The target is a CARD domain-containing protein from Aquificota, possibly a single domain of it, with the sequence: MLRDENLKALAREKFHHFKTLEKKHQELDDIIDKMEKKRVLTPQEEVELEKLKKERLRLRDEMLLLMKKAKEESEK

The starting binder is a nanobody (VHH) with the sequence: EVQLVESGGGLVQPGRSLTLSCAASGFTFFLYVMGWYRQAPGKQRELVAAIGLFTTNYADSVKGRFTISRDNAKNSIYLQMNSLRPEDTALYYCAARDYASDELYWGQGTQVTVSS

The site is mostly helical and spans two stretches of the target, E27 to K38 and Q44 to E55, where charged side chains mix with the nonpolar I31, M35, V47 and L52. Numbering runs sequentially along each chain, without an antibody scheme. All structures and binding effects described here come from predicting and evaluating complexes computationally, and none is measured.

In the starting binder, CDR1 residues F30 and L31 rest on target E27 and I31. In CDR2, the backbone of L53, F54 and T55 hydrogen-bonds to target E48, and N57 lies against target Q44. In CDR3, Y99 also reaches target E48, while R97, D98 and D102 form salt bridges with target E45, K34 and K38, respectively. All mutations are in the binder, and each mutant is compared with its parent, the best design up to that point.

Y99L underperforms the starting design in silico. The CDR3 tyrosine lies against target I31, M35 and E48 and hydrogen-bonds to E48, serving both the nonpolar and the acidic parts of this patch. The mutant cannot be placed reliably on the target, but leucine plausibly falls short because it has less reach and no side-chain hydrogen-bond donor.

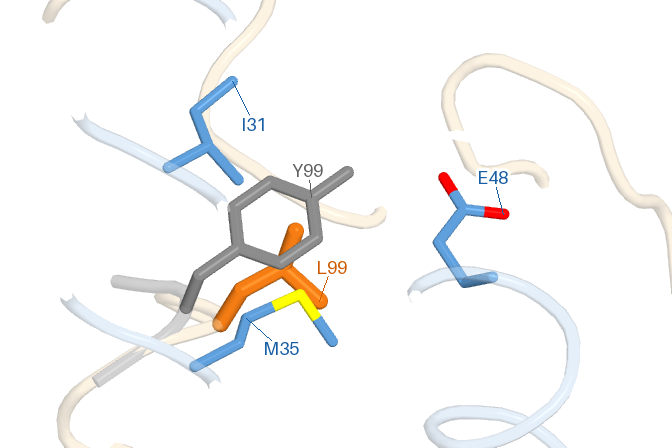
Y99L is shown with the old side chain in gray, the new one in orange, and target I31, M35 and E48 in blue. Only one of the repeated predictions is pictured each time, with dashes for its possible hydrogen bonds; some don't hold up in repeat predictions, and the text doesn't count them.

L53I/F54V/T55S/Y99F is computed to be unfavorable. In the parent, L53 touches target L52, F54 spreads over target E48, K51, L52 and E55, and T55 meets target V47 and E48. The mutations broadly preserve chemical character, yet remove the ring at position 54 and the hydroxyl at 99. With four changes and an uncertain binding mode, the loss cannot be assigned to any one.

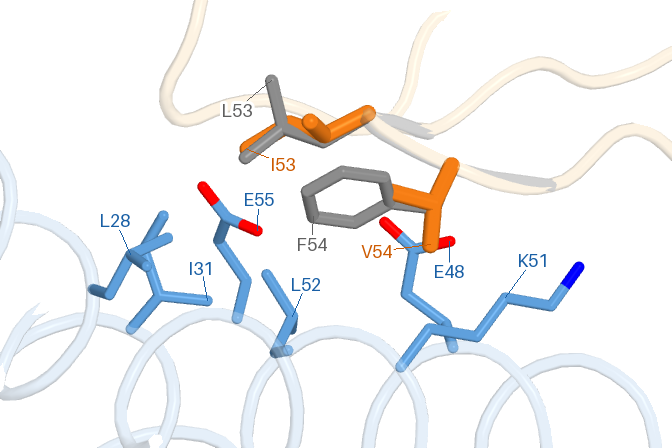
F54V and L53I are overlaid on the parent's pose near target E48, K51, L52 and E55.

L31Y outperforms the parent in silico. The CDR1 leucine contacts only target I31, whereas tyrosine keeps that contact, lies against target D30 and hydrogen-bonds to it. The gain probably reflects a good match to a mixed surface, with a ring for the nonpolar residue and a polar group for the neighboring acid. Y31 is carried forward.

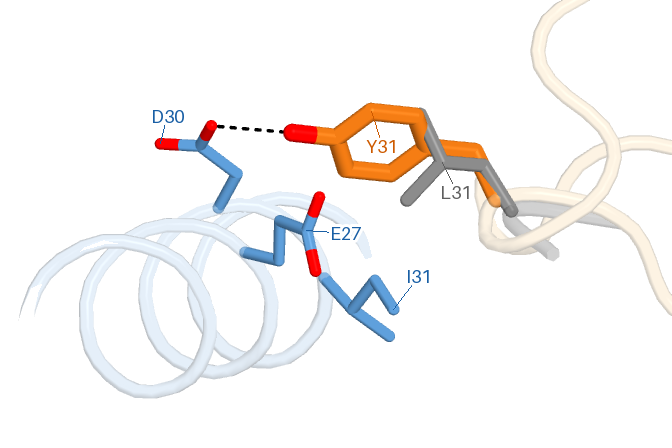
L31Y is shown beside target E27, D30 and I31.

Y99N underperforms the new parent by a wide margin in silico, and its position on the target is unresolved. Asparagine can donate hydrogen bonds, but it is probably too short and polar to cover target I31 and M35 while also reaching E48, as tyrosine does.

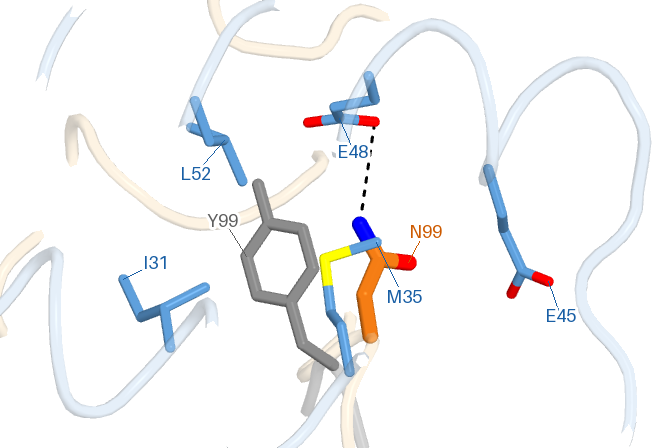
Y99N is shown among target I31, M35, E45, E48 and L52.

L53R is computed to be strongly unfavorable. The CDR2 leucine sits against target L52, and its backbone hydrogen-bonds to target E48. No dependable model of the mutant complex emerges. A long, charged side chain may be hard to accommodate beside the target leucine and could disturb the loop's backbone bonds.

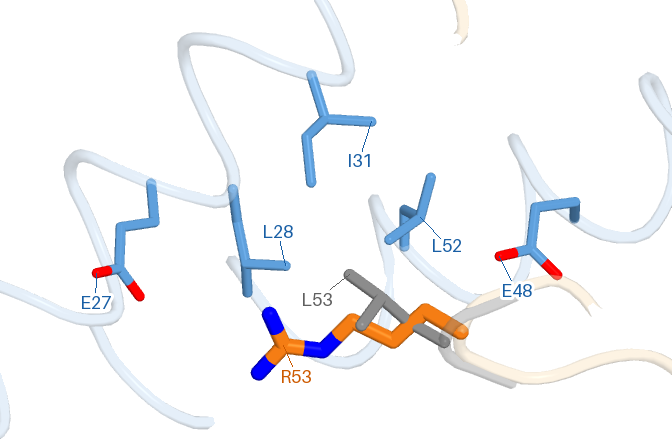
L53R appears with target L28, I31, E48 and L52.

R97I underperforms in silico. The CDR3 arginine forms a salt bridge with target E45, although it also lies near the like charge of target K38. Isoleucine makes no persistent contact with the target. Binder Y99 gains a backbone hydrogen bond to target K38, but neither this nor the removal of the repulsion appears to make up for the lost salt bridge.

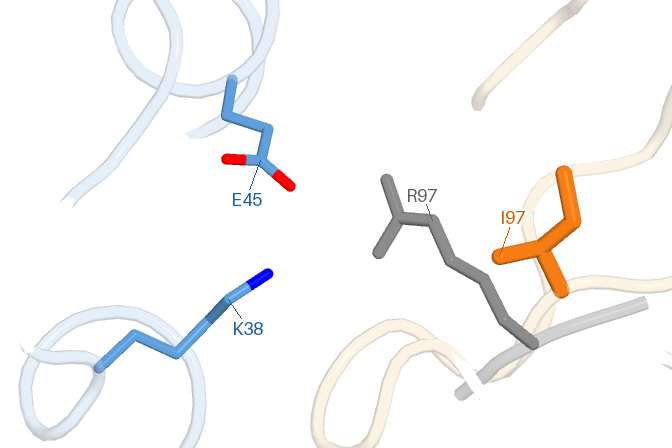
R97I is shown with target K38 and E45.

For R97F, the computed effect is strongly unfavorable. Phenylalanine likewise cannot pair with target E45, and here the arrangement of the whole complex becomes uncertain. A rigid, nonpolar ring is presumably a poor fit next to the charges of target K38 and E45.

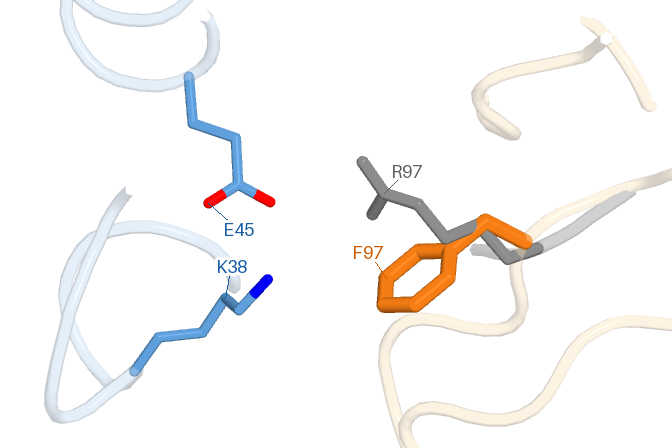
R97F is overlaid on the parent's pose beside target K38 and E45.

R97K performs on a par with the parent in silico. Lysine reproduces both the salt bridge to target E45 and the proximity to target K38. Together with the two nonpolar replacements, this suggests that positive charge matters more here than the particular shape of arginine. The parent keeps R97.

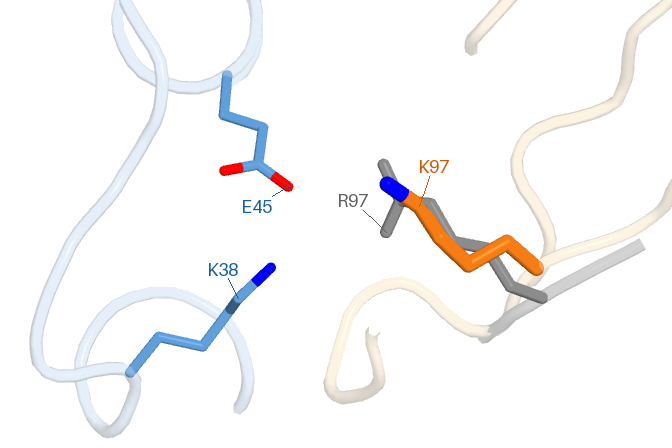
R97K is drawn next to target K38 and E45.

Y31H/L53E/T56K/Y99V markedly underperforms in silico and yields no trustworthy complex. It replaces the two tyrosines that hydrogen-bond to target D30 and E48, introduces an acid where the binder backbone meets target E48, and adds a positive charge at position 56, which only grazes target Q44. Several of these changes could be costly, and their effects are not separable.

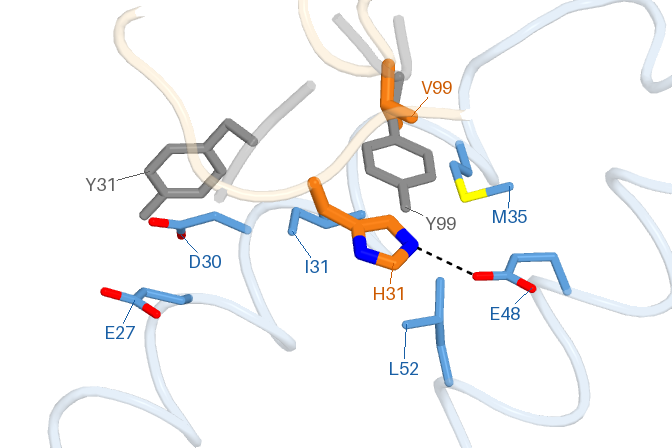
Y99V and Y31H are shown with target D30, I31, M35 and E48.

F54D/T55Y/T56S/N57V is computed to be highly unfavorable. In the parent, this CDR2 segment runs along the target helix from Q44 to E55. Aspartate puts a negative charge where binder F54 covers target K51, L52 and E55, and tyrosine adds bulk where binder T55 fits against target V47 and E48. Repulsion and crowding are both possible, but the mutant's geometry is too uncertain to tell.

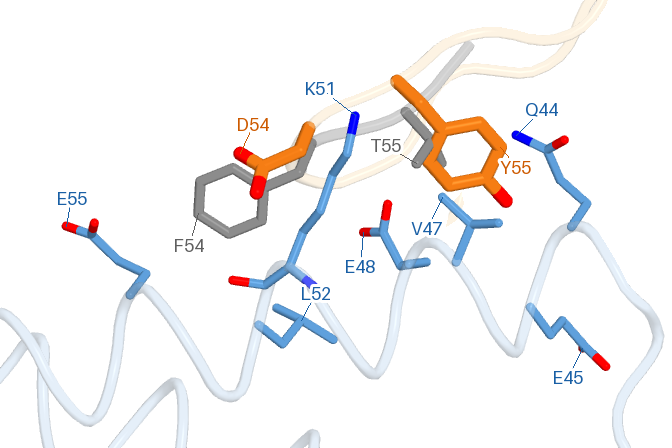
F54D and T55Y are overlaid on the parent's pose along target V47, E48, K51, L52 and E55.

A100E is computed to be neutral. The CDR3 alanine rests on target K34, and glutamate does the same without forming a salt bridge. An opposite charge nearby thus does not guarantee a new ion pair or better predicted binding. The mutation is not retained.

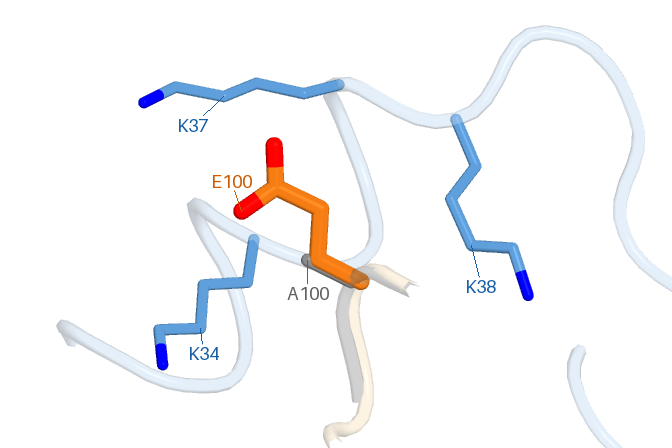
A100E is shown near target K34, K37 and K38.

F30N/F54Q/T56E/Y99D underperforms severely in silico. Three aromatic residues, one in each CDR, become polar or charged, including F30, which in this parent covers target E27, L28 and I31. Two acids also arrive near an already acidic helix. The prediction settles on no clear binding mode, so lost packing and charge repulsion remain inferences about the whole set.

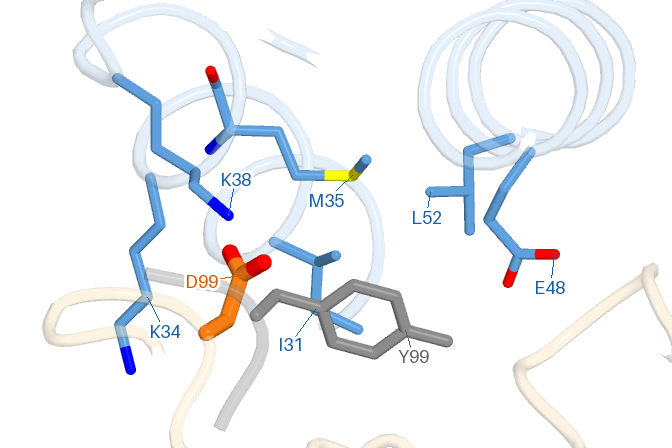
Y99D is overlaid on the parent's pose amid target I31, K34, M35, K38 and E48.

F30L/G52S/Y99F/D102G is also computed to be strongly unfavorable. It shrinks a CDR1 contact residue, adds a side chain at binder position 52 near target E48, removes the Y99 hydroxyl and deletes the carboxylate that pairs with target K38. The new contacts cannot be read with confidence. Both mutants containing Y99F fare poorly, but neither isolates the role of the hydroxyl.

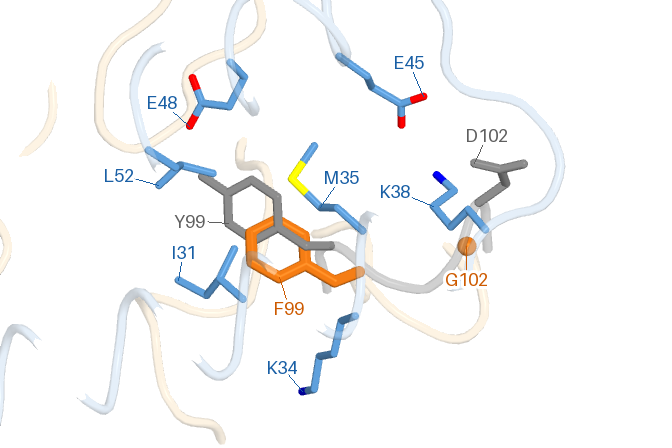
Y99F and D102G are overlaid on the parent's pose with target I31, M35, K38, E45 and E48.

F54H greatly underperforms the parent in silico, leaving the binder without a well-defined placement. Histidine keeps a ring but is smaller and more polar than phenylalanine. The surface formed by target L52 and the flanking K51 and E55 seems to prefer a broad hydrophobic partner, which is reasonable because even charged side chains have nonpolar stems.

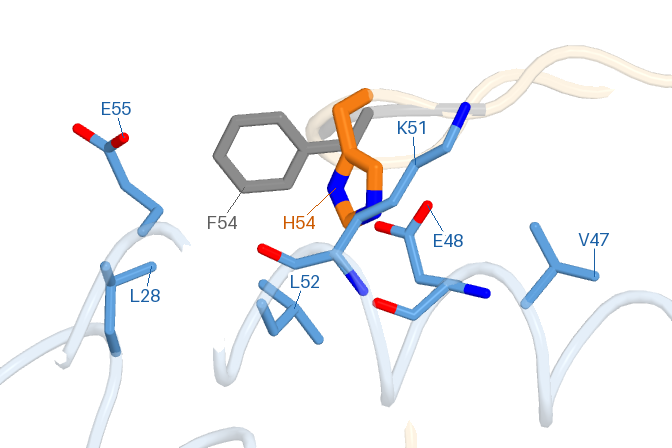
F54H is overlaid on the parent's pose against target E48, K51, L52 and E55.

Y99R roughly matches the parent in silico. Arginine still lies against target I31 and M35, replaces the hydrogen bond to target E48 with a salt bridge, and adds a backbone hydrogen bond to target K38. An aromatic ring therefore seems dispensable if the side chain is long enough to pack and ends in a donor for the acid. The parent retains Y99.

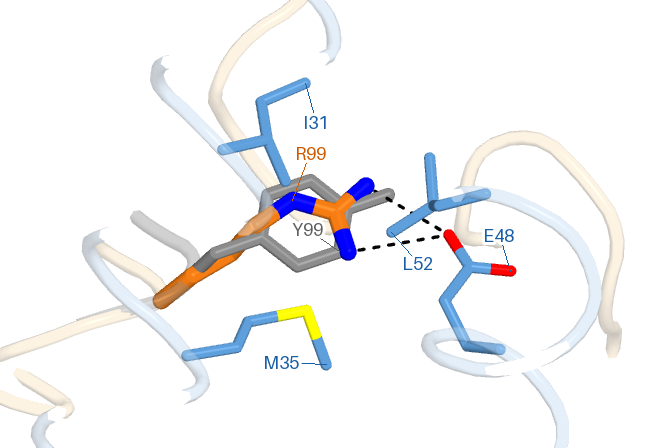
Y99R is shown with target I31, M35, E48 and L52.

The computed effect of T55N is highly unfavorable. This CDR2 threonine nestles against target V47 and E48 and hydrogen-bonds to E48 through both backbone and side chain. Asparagine is also polar, but may be unable to reproduce the compact pairing of a methyl and a hydroxyl. No reliable mutant structure is available to check this.

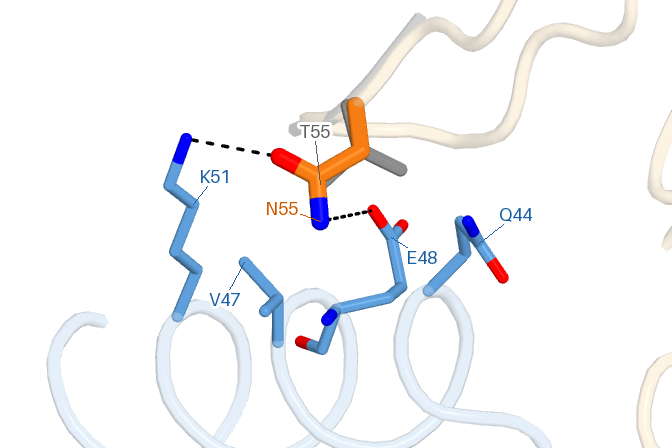
T55N appears beside target Q44, V47, E48 and K51.

Y99D on its own underperforms heavily in silico. The resulting complex is poorly defined, but the contrast with arginine is informative. Aspartate is probably too short to cover target I31 and M35, and it presents a like charge to target E48 where tyrosine and arginine present donors.

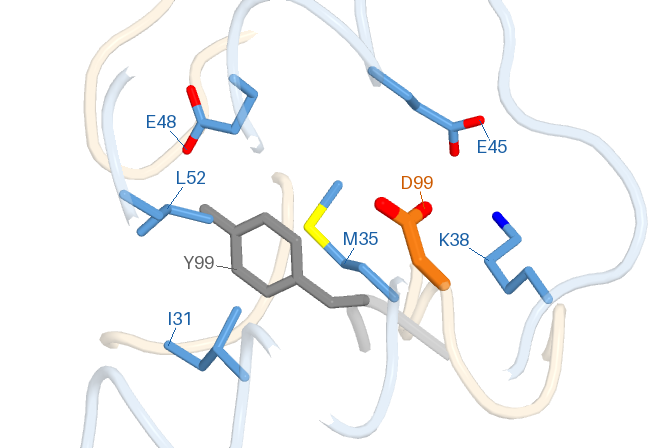
Y99D is overlaid on the parent's pose near target I31, M35, E45 and E48.

G52L/L53S/T56D/A100G outperforms the parent in silico. Leucine at binder position 52 presses against target E48, which glycine hardly reaches. Binder S53 gives up the contact with target L52 but keeps the backbone hydrogen bond to target E48. D56, like the threonine before it, only brushes target Q44, and G100 has just marginal contact with target K34 and K38.

Elsewhere, binder F54 regains contact with target E48, and binder D98 settles against target K34, restoring a salt bridge seen in the starting design. The benefit may come from filling space at position 52, from these adjustments, or from both. No single mutation can be credited, and all four are carried forward.

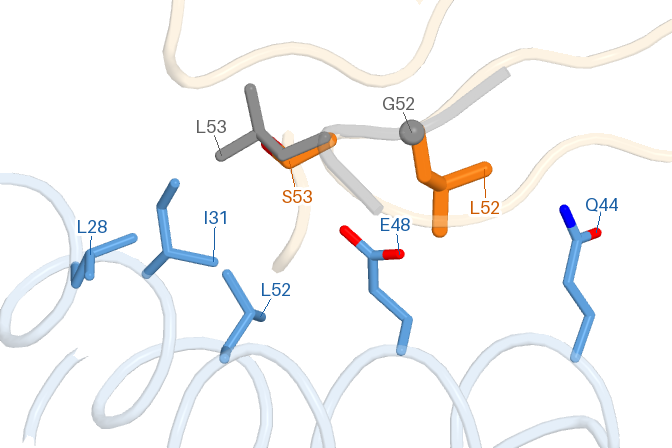
Binder mutations L53S and G52L are shown with target L28, I31, Q44, E48 and L52.

L52M, at the newly introduced binder leucine, is computed to be favorable. Leucine contacts only target E48, whereas methionine extends across target Q44, E45 and E48. Its flexible, unbranched chain probably follows the helix surface more closely, adding packing without adding charge. M52 is retained.

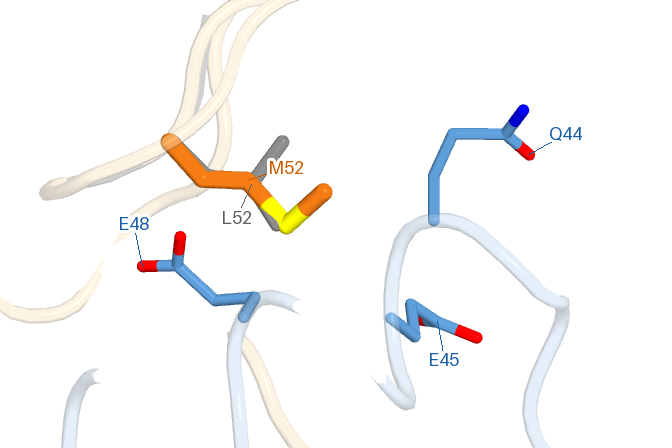
Binder mutation L52M is shown against target Q44, E45 and E48.

This mutant is the best of the series. It differs from the start by L31Y/G52M/L53S/T56D/A100G, far outperforms it in silico and has a confidently predicted interface. Its sequence is: EVQLVESGGGLVQPGRSLTLSCAASGFTFFYYVMGWYRQAPGKQRELVAAIMSFTDNYADSVKGRFTISRDNAKNSIYLQMNSLRPEDTALYYCAARDYGSDELYWGQGTQVTVSS

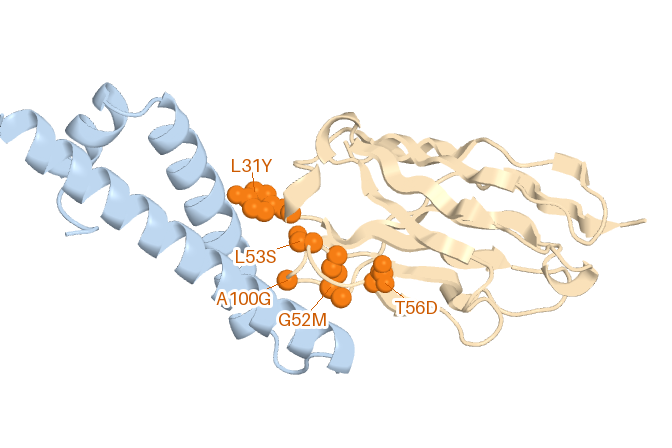
The final complex is shown with the target in pale blue, the binder in pale orange and the side chains that differ from the start as orange spheres.

Overall, the predictions favor a binder that surrounds target E48 with hydrogen-bond donors while covering the nonpolar surface nearby. In CDR2, this means backbone bonds from positions 53 to 55, a large hydrophobic ring at 54 and a compact threonine at 55. Position 52 does best with a flexible, nonpolar methionine along target Q44, E45 and E48. In CDR1, tyrosine is preferred at 31, where it engages both target D30 and I31. Binder F30 covers target E27, L28 and I31, although its contribution is not tested alone.

In CDR3, the predictions favor a long side chain at 99, tyrosine or arginine, that covers target I31 and M35 and bonds to E48, along with arginine or lysine at 97 to pair with target E45. Binder D98 and D102 complement target K34 and K38 in the model, though neither is varied individually. Position 100 accepts glutamate, and serine at 53, aspartate at 56 and glycine at 100 are accommodated in combination. The changes to avoid, as judged by predicted binding, are shorter or acidic side chains at 99, nonpolar ones at 97, arginine at 53, histidine at 54 and asparagine at 55.